# A nanobody on the helix and strand of a nucleotidyltransferase domain

The surface this nanobody covers is one face of an N-terminal helix, together with a neighboring strand near the target's C-terminus. It mixes glutamates with nonpolar side chains, and it belongs to a bacterial polymerase beta nucleotidyltransferase domain-containing protein. Every structure and every verdict on binding here comes from computation, not measurement.

Target sequence: MDKSQALEKAIEYAALVSEKIKPQKIILYGSYVKGNWKEESDIDIAVIVNAIEGDFLDMEAMLYKLRRNIDDRIEPILLEENNDESGFLNEILEHGQIIYSA

Starting nanobody: EVQLVESGGGLVQPGGSLTLSCAASGFTFSTYVMAWYRQAPGKKRELVAAIMPNGNPFYMDSVKGRFTISRDNAKNSVYLQMNSLRAEDTAVYYCARLDLGGDNTKSWGQGTLVTVSS

Structure prediction before any mutation:
Amino acid sequence: MDKSQALEKAIEYAALVSEKIKPQKIILYGSYVKGNWKEESDIDIAVIVNAIEGDFLDMEAMLYKLRRNIDDRIEPILLEENNDESGFLNEILEHGQIIYSA
Amino acid sequence: EVQLVESGGGLVQPGGSLTLSCAASGFTFSTYVMAWYRQAPGKKRELVAAIMPNGNPFYMDSVKGRFTISRDNAKNSVYLQMNSLRAEDTAVYYCARLDLGGDNTKSWGQGTLVTVSS
Repeated sequence: MDKSQALEKAIEYAALVSEKIKPQKIILYGSYVKGNWKEESDIDIAVIVNAIEGDFLDMEAMLYKLRRNIDDRIEPILLEENNDESGFLNEILEHGQIIYSA
Repeated sequence: EVQLVESGGGLVQPGGSLTLSCAASGFTFSTYVMAWYRQAPGKKRELVAAIMPNGNPFYMDSVKGRFTISRDNAKNSVYLQMNSLRAEDTAVYYCARLDLGGDNTKSWGQGTLVTVSS
């Protein structure tokens, strides 16, 4: 799968996710943004919400359920905008490709 | 019955502009993600842009900054403003409705031809 095909899948996924959980941002990151993807590479997608309270596992289960209708290579992660102890969110915001912003 | 009718295609010179329109009927338009796809001769149909019910747009890299997708929920219509057209934009353009609750199926219009040529 080339980058153009991966971005198409990412946008279709972002549209469906945005309707279900109302995120702040959805960002494509990983090998397709860095330019070192392989045929079997995951489509790495960060779903950024304002806050996660009490329903984290249900939201994650929803994200994985939704990918099955689009492409099984989609690897979603759920991140809180206000919780970036590792710096991972900041790295994604700085180097990722924003595909949705509220 | 879902109906999507595209219009506005035609012949335009490189660097020119066109506005495509899609009139929708047979469903609750304001609740669906709508999109434009295109198919060039000998190529697969590919996404161009998508638009959320609330008006938030998505663009493929090849058209970002040149094309603008919009919708008018009161008129059940989706638009694609195409600027700075290139020969590579030559294709049949299709309006589509995405199924948010199902298996990501799409309903399609008949298409409108855009030819960019000197």

Numbering runs sequentially along each chain, with no antibody scheme. Edits are always in the binder, and each mutant is built on and compared with the current lead.

## CDR1 and CDR2

Problem: Binder T31 only grazes target E19. Is the T31Y mutant predicted to lose affinity?

Solution: Yes, predicted affinity is lost. The mutant cannot be placed reliably on the target, so no contacts explain why.

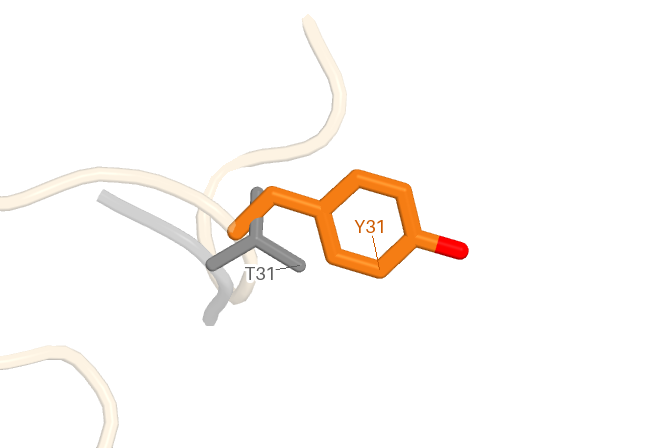
T31Y, with the old side chain gray and the new one orange; target residues are blue in close-ups, but none is near enough here. Dashes in these pictures mark polar contacts in a single prediction; the discussion ignores those that don't recur across predictions.

Problem: Binder F58 rests against target I11, A14, A15, I99 and Y100. Should F58N bind more tightly than the current lead?

Solution: Yes, more tightly in the model, and F58N is carried forward. N58 still touches target I11 and I99 and adds a hydrogen bond to the I99 backbone. The pose shifts, bringing binder Y37 onto target E8 and binder A50 onto target I11, while binder L47 and M52 give up contacts. An amide that can pair with the strand's backbone probably suits this spot better than a ring.

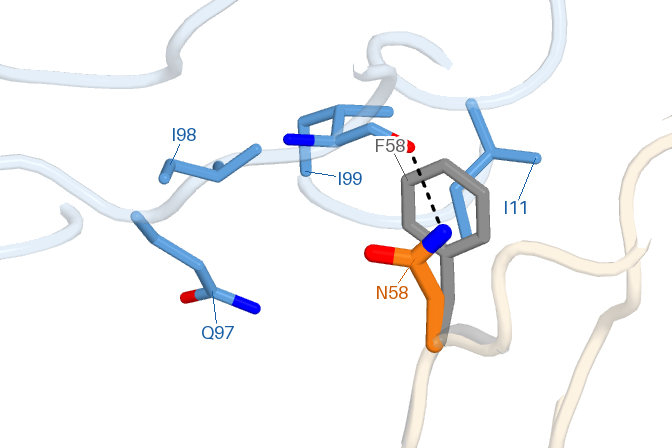
F58N beside target I11, Q97, I98 and I99, with the old binder laid onto the new pose.

## Along the target helix

Problem: Binder L98, in CDR3, lightly brushes target I11 and E12. Does L98R rate as positive, negative or null for predicted affinity?

Solution: Strongly negative, most likely. R98 forms salt bridges with target E8 and E12, but these may not repay the cost of stripping water from a charge beside nonpolar I11.

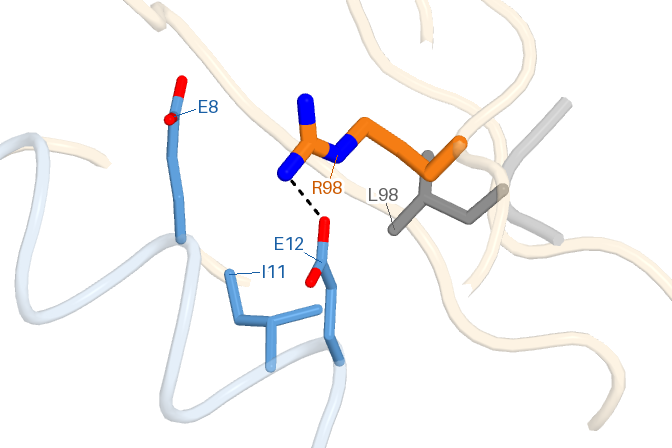
L98R with target E8, I11 and E12.

Problem: Binder N58 bonds to the backbone of target I99, and binder L98 skims target I11 and E12. Would N58F with L98R hurt how this binder sticks?

Solution: Yes, it's predicted to hurt badly. F58 touches target L7, I11, Q97 and I99 without the backbone bond, and R98 again pairs with the glutamates. The pose shifts, losing contacts with target K3, S4 and S101. L98R alone is already very costly, so the reversion's share is unclear.

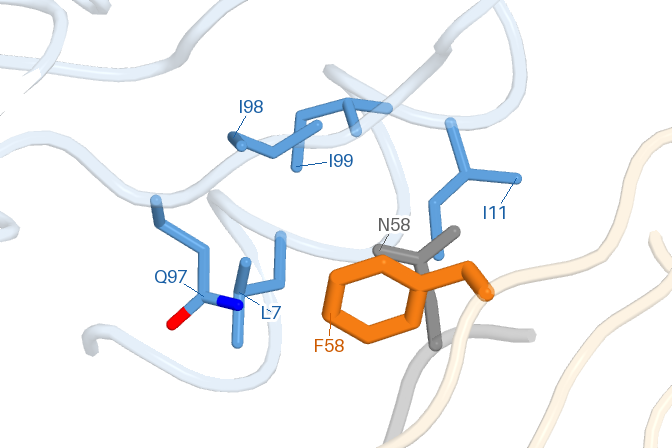
N58F among target L7, I11, Q97, I98 and I99.

Problem: Binder N104 has no stable partner, while binder K106 forms salt bridges with target E8 and E12. Would N104K with K106R be a step backward?

Solution: No, the prediction is more like standing still, and neither edit is kept. K104 forms a salt bridge with target E8 but sits near the like charge of target K9, and R106 disengages. The gains and losses may simply cancel.

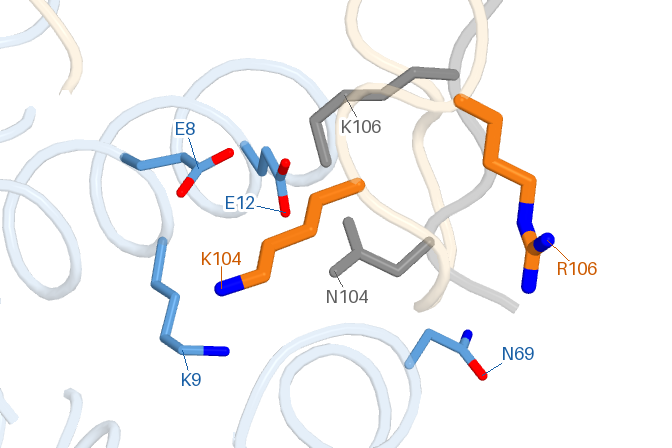
K106R and N104K with target E8, K9, E12 and N69.

Problem: Binder V33 just reaches target I11 and A15, and binder N104 has no settled contact. Does a mutant with V33Y and N104Y lose modelled affinity?

Solution: Yes, the predicted loss is large. Y33 meets target A15 and hydrogen-bonds to S18, while Y104 lies against target E12, N69 and I70. The pose shifts, taking binder Y37 off target E8 and binder A50 off target I11. The added bulk may unseat the binder, though neither tyrosine can be singled out.

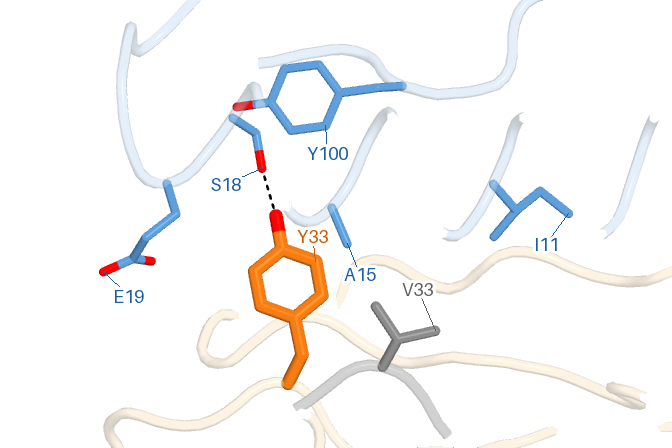
V33Y near target I11, A15, S18, E19 and Y100.

## The CDR2 tip and the CDR3 flank

Problem: Binder N54 hydrogen-bonds to the backbone of target S101, while binder N104 remains unengaged. Should N54Y with N104E bind more tightly than the current lead?

Solution: No, less tightly by prediction. Neither new side chain holds a contact, which makes the missing backbone bond a plausible cause.

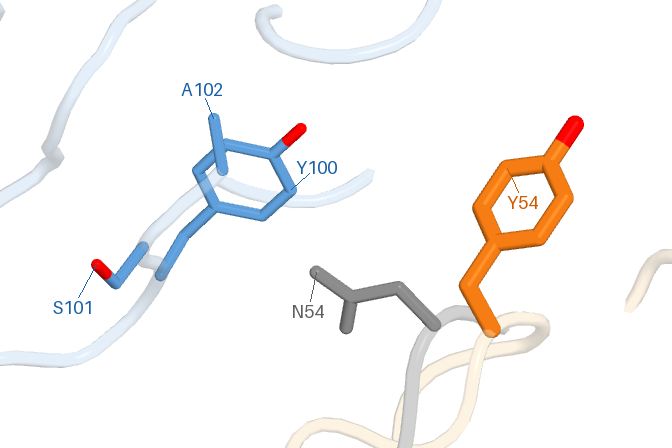
N54Y with target Y100, S101 and A102.

Problem: Binder K106 pairs with target E8 and E12. Is K106P positive, negative or null for computed affinity?

Solution: Null, most likely, and the current lead stays. P106 hardly reaches target E8, but binder L100 gains contact with target E12, and binder N104 bonds to the backbone of target N69. Either these compensate, or the salt bridges contribute little.

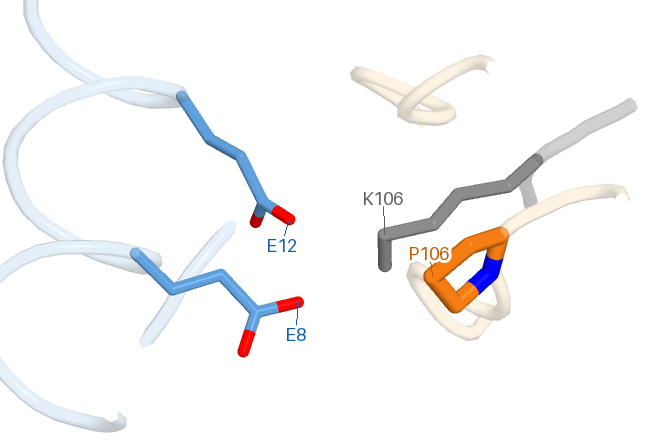
K106P with target E8 and E12.

Problem: N54M replaces the binder amide that bonds to target S101. Would it hurt how the binder sticks?

Solution: Yes, it's predicted to hurt. M54 finds no lasting partner. New CDR3 contacts with target E12 and I70 apparently cannot make up for the lost bond.

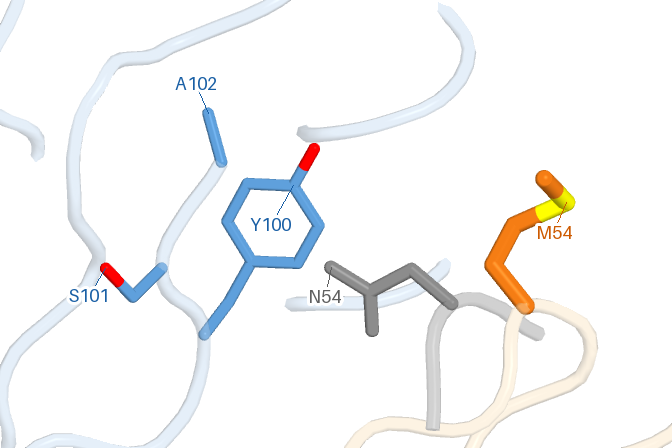
N54M beside target Y100, S101 and A102.

Problem: Would N54Y alone, replacing that same partner of target S101, be a step backward?

Solution: Yes, modelled binding worsens. Y54 holds no contact, binder N56 settles against target Y100, and binder Y37 stops packing against target E8. The tyrosine is thus enough to do harm without N104E, probably by removing the backbone bond.

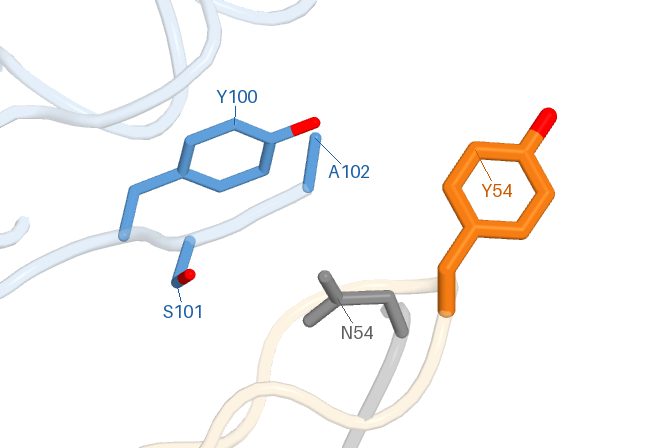
N54Y near target Y100, S101 and A102.

Problem: N54H puts a polar ring where the binder's asparagine bonds to target S101. Is this mutant expected to lose affinity?

Solution: Yes, computed affinity drops. Histidine can form hydrogen bonds, yet H54 makes no stable contact, suggesting that reach and geometry matter as well as polarity.

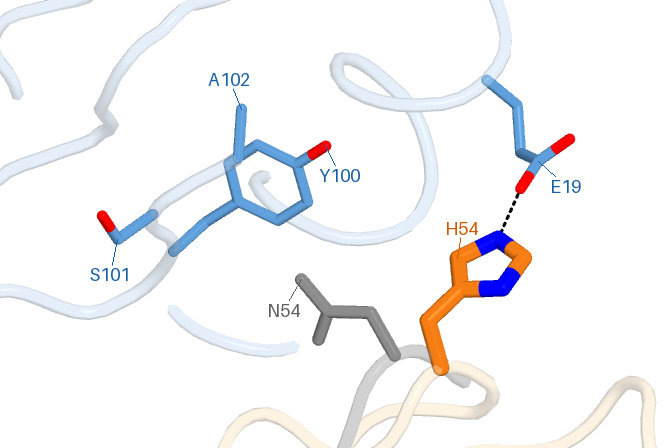
N54H with target E19, Y100, S101 and A102.

## Where helix meets strand

Problem: Binder L98 makes only glancing contact with target I11 and E12. Should L98F bind more tightly than the current lead?

Solution: Yes, tighter binding is predicted, and L98F joins F58N in the current lead. F98 packs against both residues, and binder N56 gains contact with target Y100. The ring probably fills space that leucine leaves open, without the charge that arginine brings.

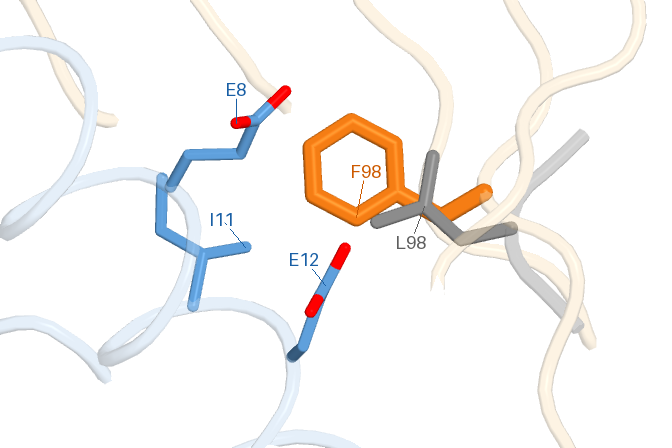
L98F with target E8, I11 and E12.

Problem: Binder N56 lies against target Y100 and S101 and bonds to the S101 backbone. Does N56R rate as positive, negative or null for predicted affinity?

Solution: Very negative, most likely. R56 instead contacts target I98 and bonds to its backbone. Binder K44 loses a salt bridge with target D2, and binder L47 a backbone bond to target S4. The long side chain seems a poor substitute for a short link to S101.

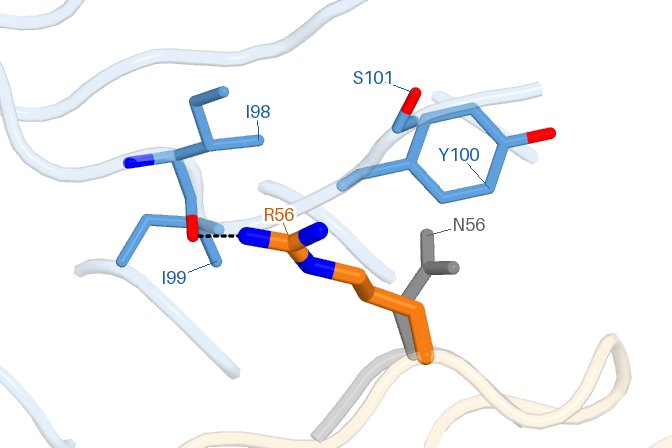
N56R alongside target I98, I99, Y100 and S101.

Problem: Binder Y59 is only faintly in touch with target L7 and Q97. Would Y59K hurt how this binder sticks?

Solution: Yes, it's predicted to hurt severely, and no reliable pose emerges. Such light contacts don't explain the loss; perhaps the tyrosine supports the binder's own structure next to N58.

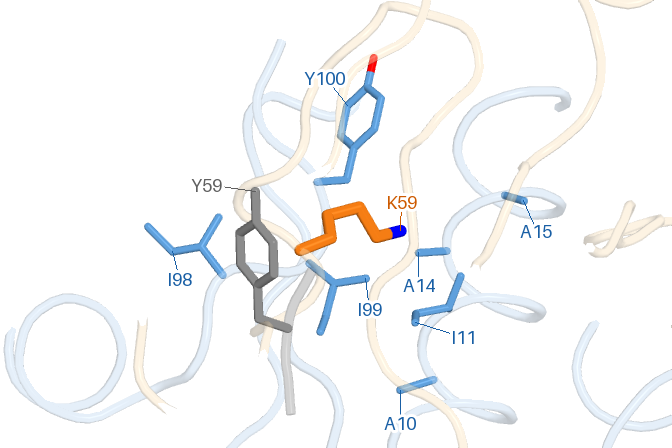
Y59K laid onto the earlier design's pose, with target residues including I11, A14, I99 and Y100.

## CDR1 and CDR3 over the helix

Problem: Binder V33 sits against target I11, and binder D103 has no regular contact. Would V33I with D103G be a step backward?

Solution: No, predicted binding stands about still, and the pair is not kept. I33 covers target I11 and A15, while G103 grazes target N69. A little extra nonpolar bulk seems tolerable at binder position 33, at least in this pairing.

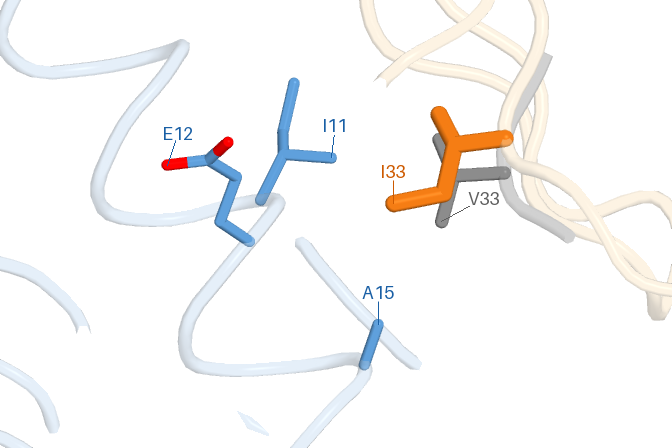
V33I with target I11, E12 and A15.

Problem: In the current lead, binder N104 brushes target E12 and I70. Does N104S lose modelled affinity?

Solution: No, predicted affinity is preserved, and the current lead is unchanged. S104 hydrogen-bonds to target E12, a bond that may be worth little more than one to water.

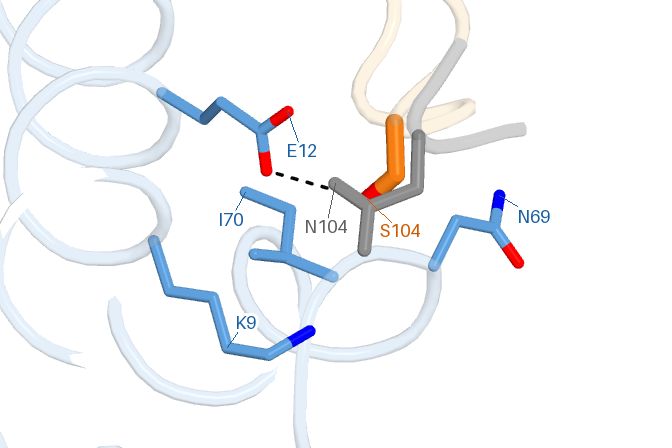
N104S near target K9, E12, N69 and I70.

## CDR2 across helix and strand

Problem: Binder N58 touches target I11 and I99 and bonds to the I99 backbone. Should N58L bind more tightly than the current lead?

Solution: No, less tightly in the model. L58 keeps both neighbors but cannot make the hydrogen bond, and the pose shifts, with CDR3 reaching target Q5 and K9. Since leucine and phenylalanine both trail asparagine, the backbone bond is the likely difference.

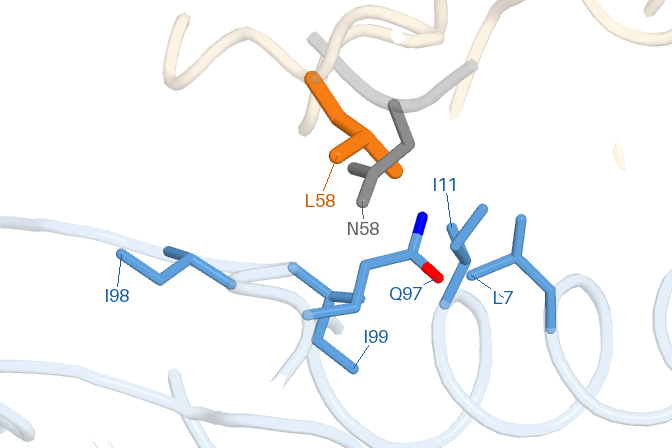
N58L among target L7, I11, Q97, I98 and I99.

Problem: Binder M52 covers target A14 and A15, and binder G102 skims target N69. Is M52F with G102R positive, negative or null for computed affinity?

Solution: Positive, most likely, and both edits are carried forward. F52 spans target I11, A14, A15, I99 and Y100, while R102 still only skims target N69. Elsewhere, binder V33, M60 and N104 gain contacts as L47 and N56 lose some. The ring's broad packing offers a plausible explanation, but neither edit is tested alone.

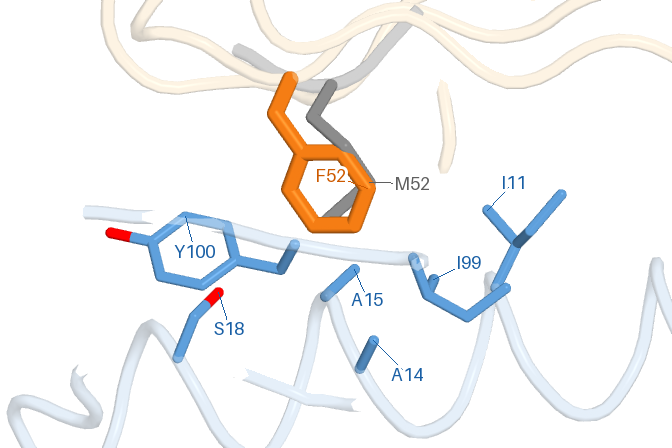
M52F with target I11, A14, A15, S18, I99 and Y100.

Problem: Binder N54 still bonds to the backbone of target S101. Would N54F hurt how the binder sticks?

Solution: Yes, it's expected to hurt. Like tyrosine, methionine and histidine here, F54 finds no firm contact, again pointing to the lost backbone bond.

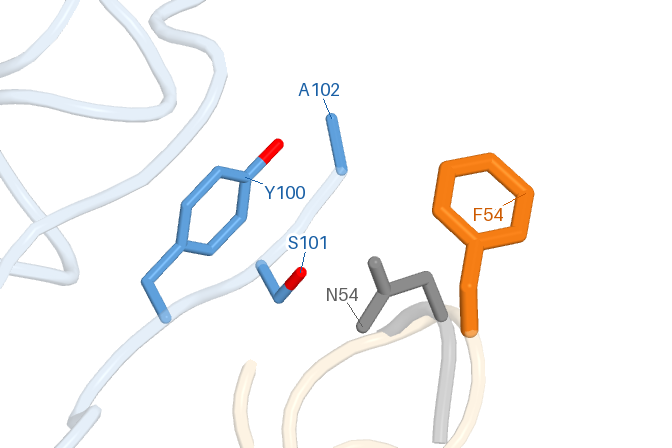
N54F beside target Y100, S101 and A102.

## The whole interface

The best design carries M52F, F58N, L98F and G102R. Its interface is modelled with confidence, and it is predicted to bind far better than the starting nanobody.

Best design: EVQLVESGGGLVQPGGSLTLSCAASGFTFSTYVMAWYRQAPGKKRELVAAIFPNGNPNYMDSVKGRFTISRDNAKNSVYLQMNSLRAEDTAVYYCARFDLGRDNTKSWGQGTLVTVSS

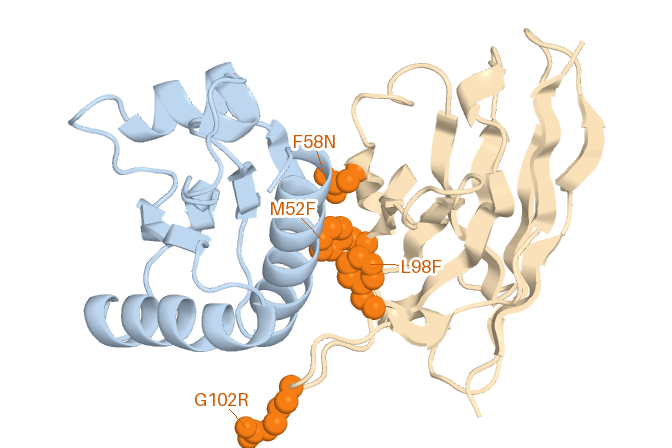
The final complex, with the target pale blue, the binder pale orange and the side chains that differ from the start as orange spheres.

Along the target's strand, the predictions favor short amides that bond to backbone: binder N58 to target I99, and binder N54 and N56 to target S101. Every mutant that replaces one of these asparagines fares worse.

Over the helix, they favor nonpolar rings. Binder F98 covers target I11 and E12, and binder F52, tested only alongside R102, spans the nonpolar patch between helix and strand. Binder positions 104 and 106 are more forgiving, and their polar contacts with the target's glutamates can change with little predicted effect.

The predictions argue against arginine at binder positions 56 and 98, tyrosine at 31, lysine in place of Y59, and paired tyrosines at 33 and 104. Extra salt bridges bring no predicted gain in these mutants. What the models favor is asparagines along the strand's backbone, with close, uncharged packing around target I11.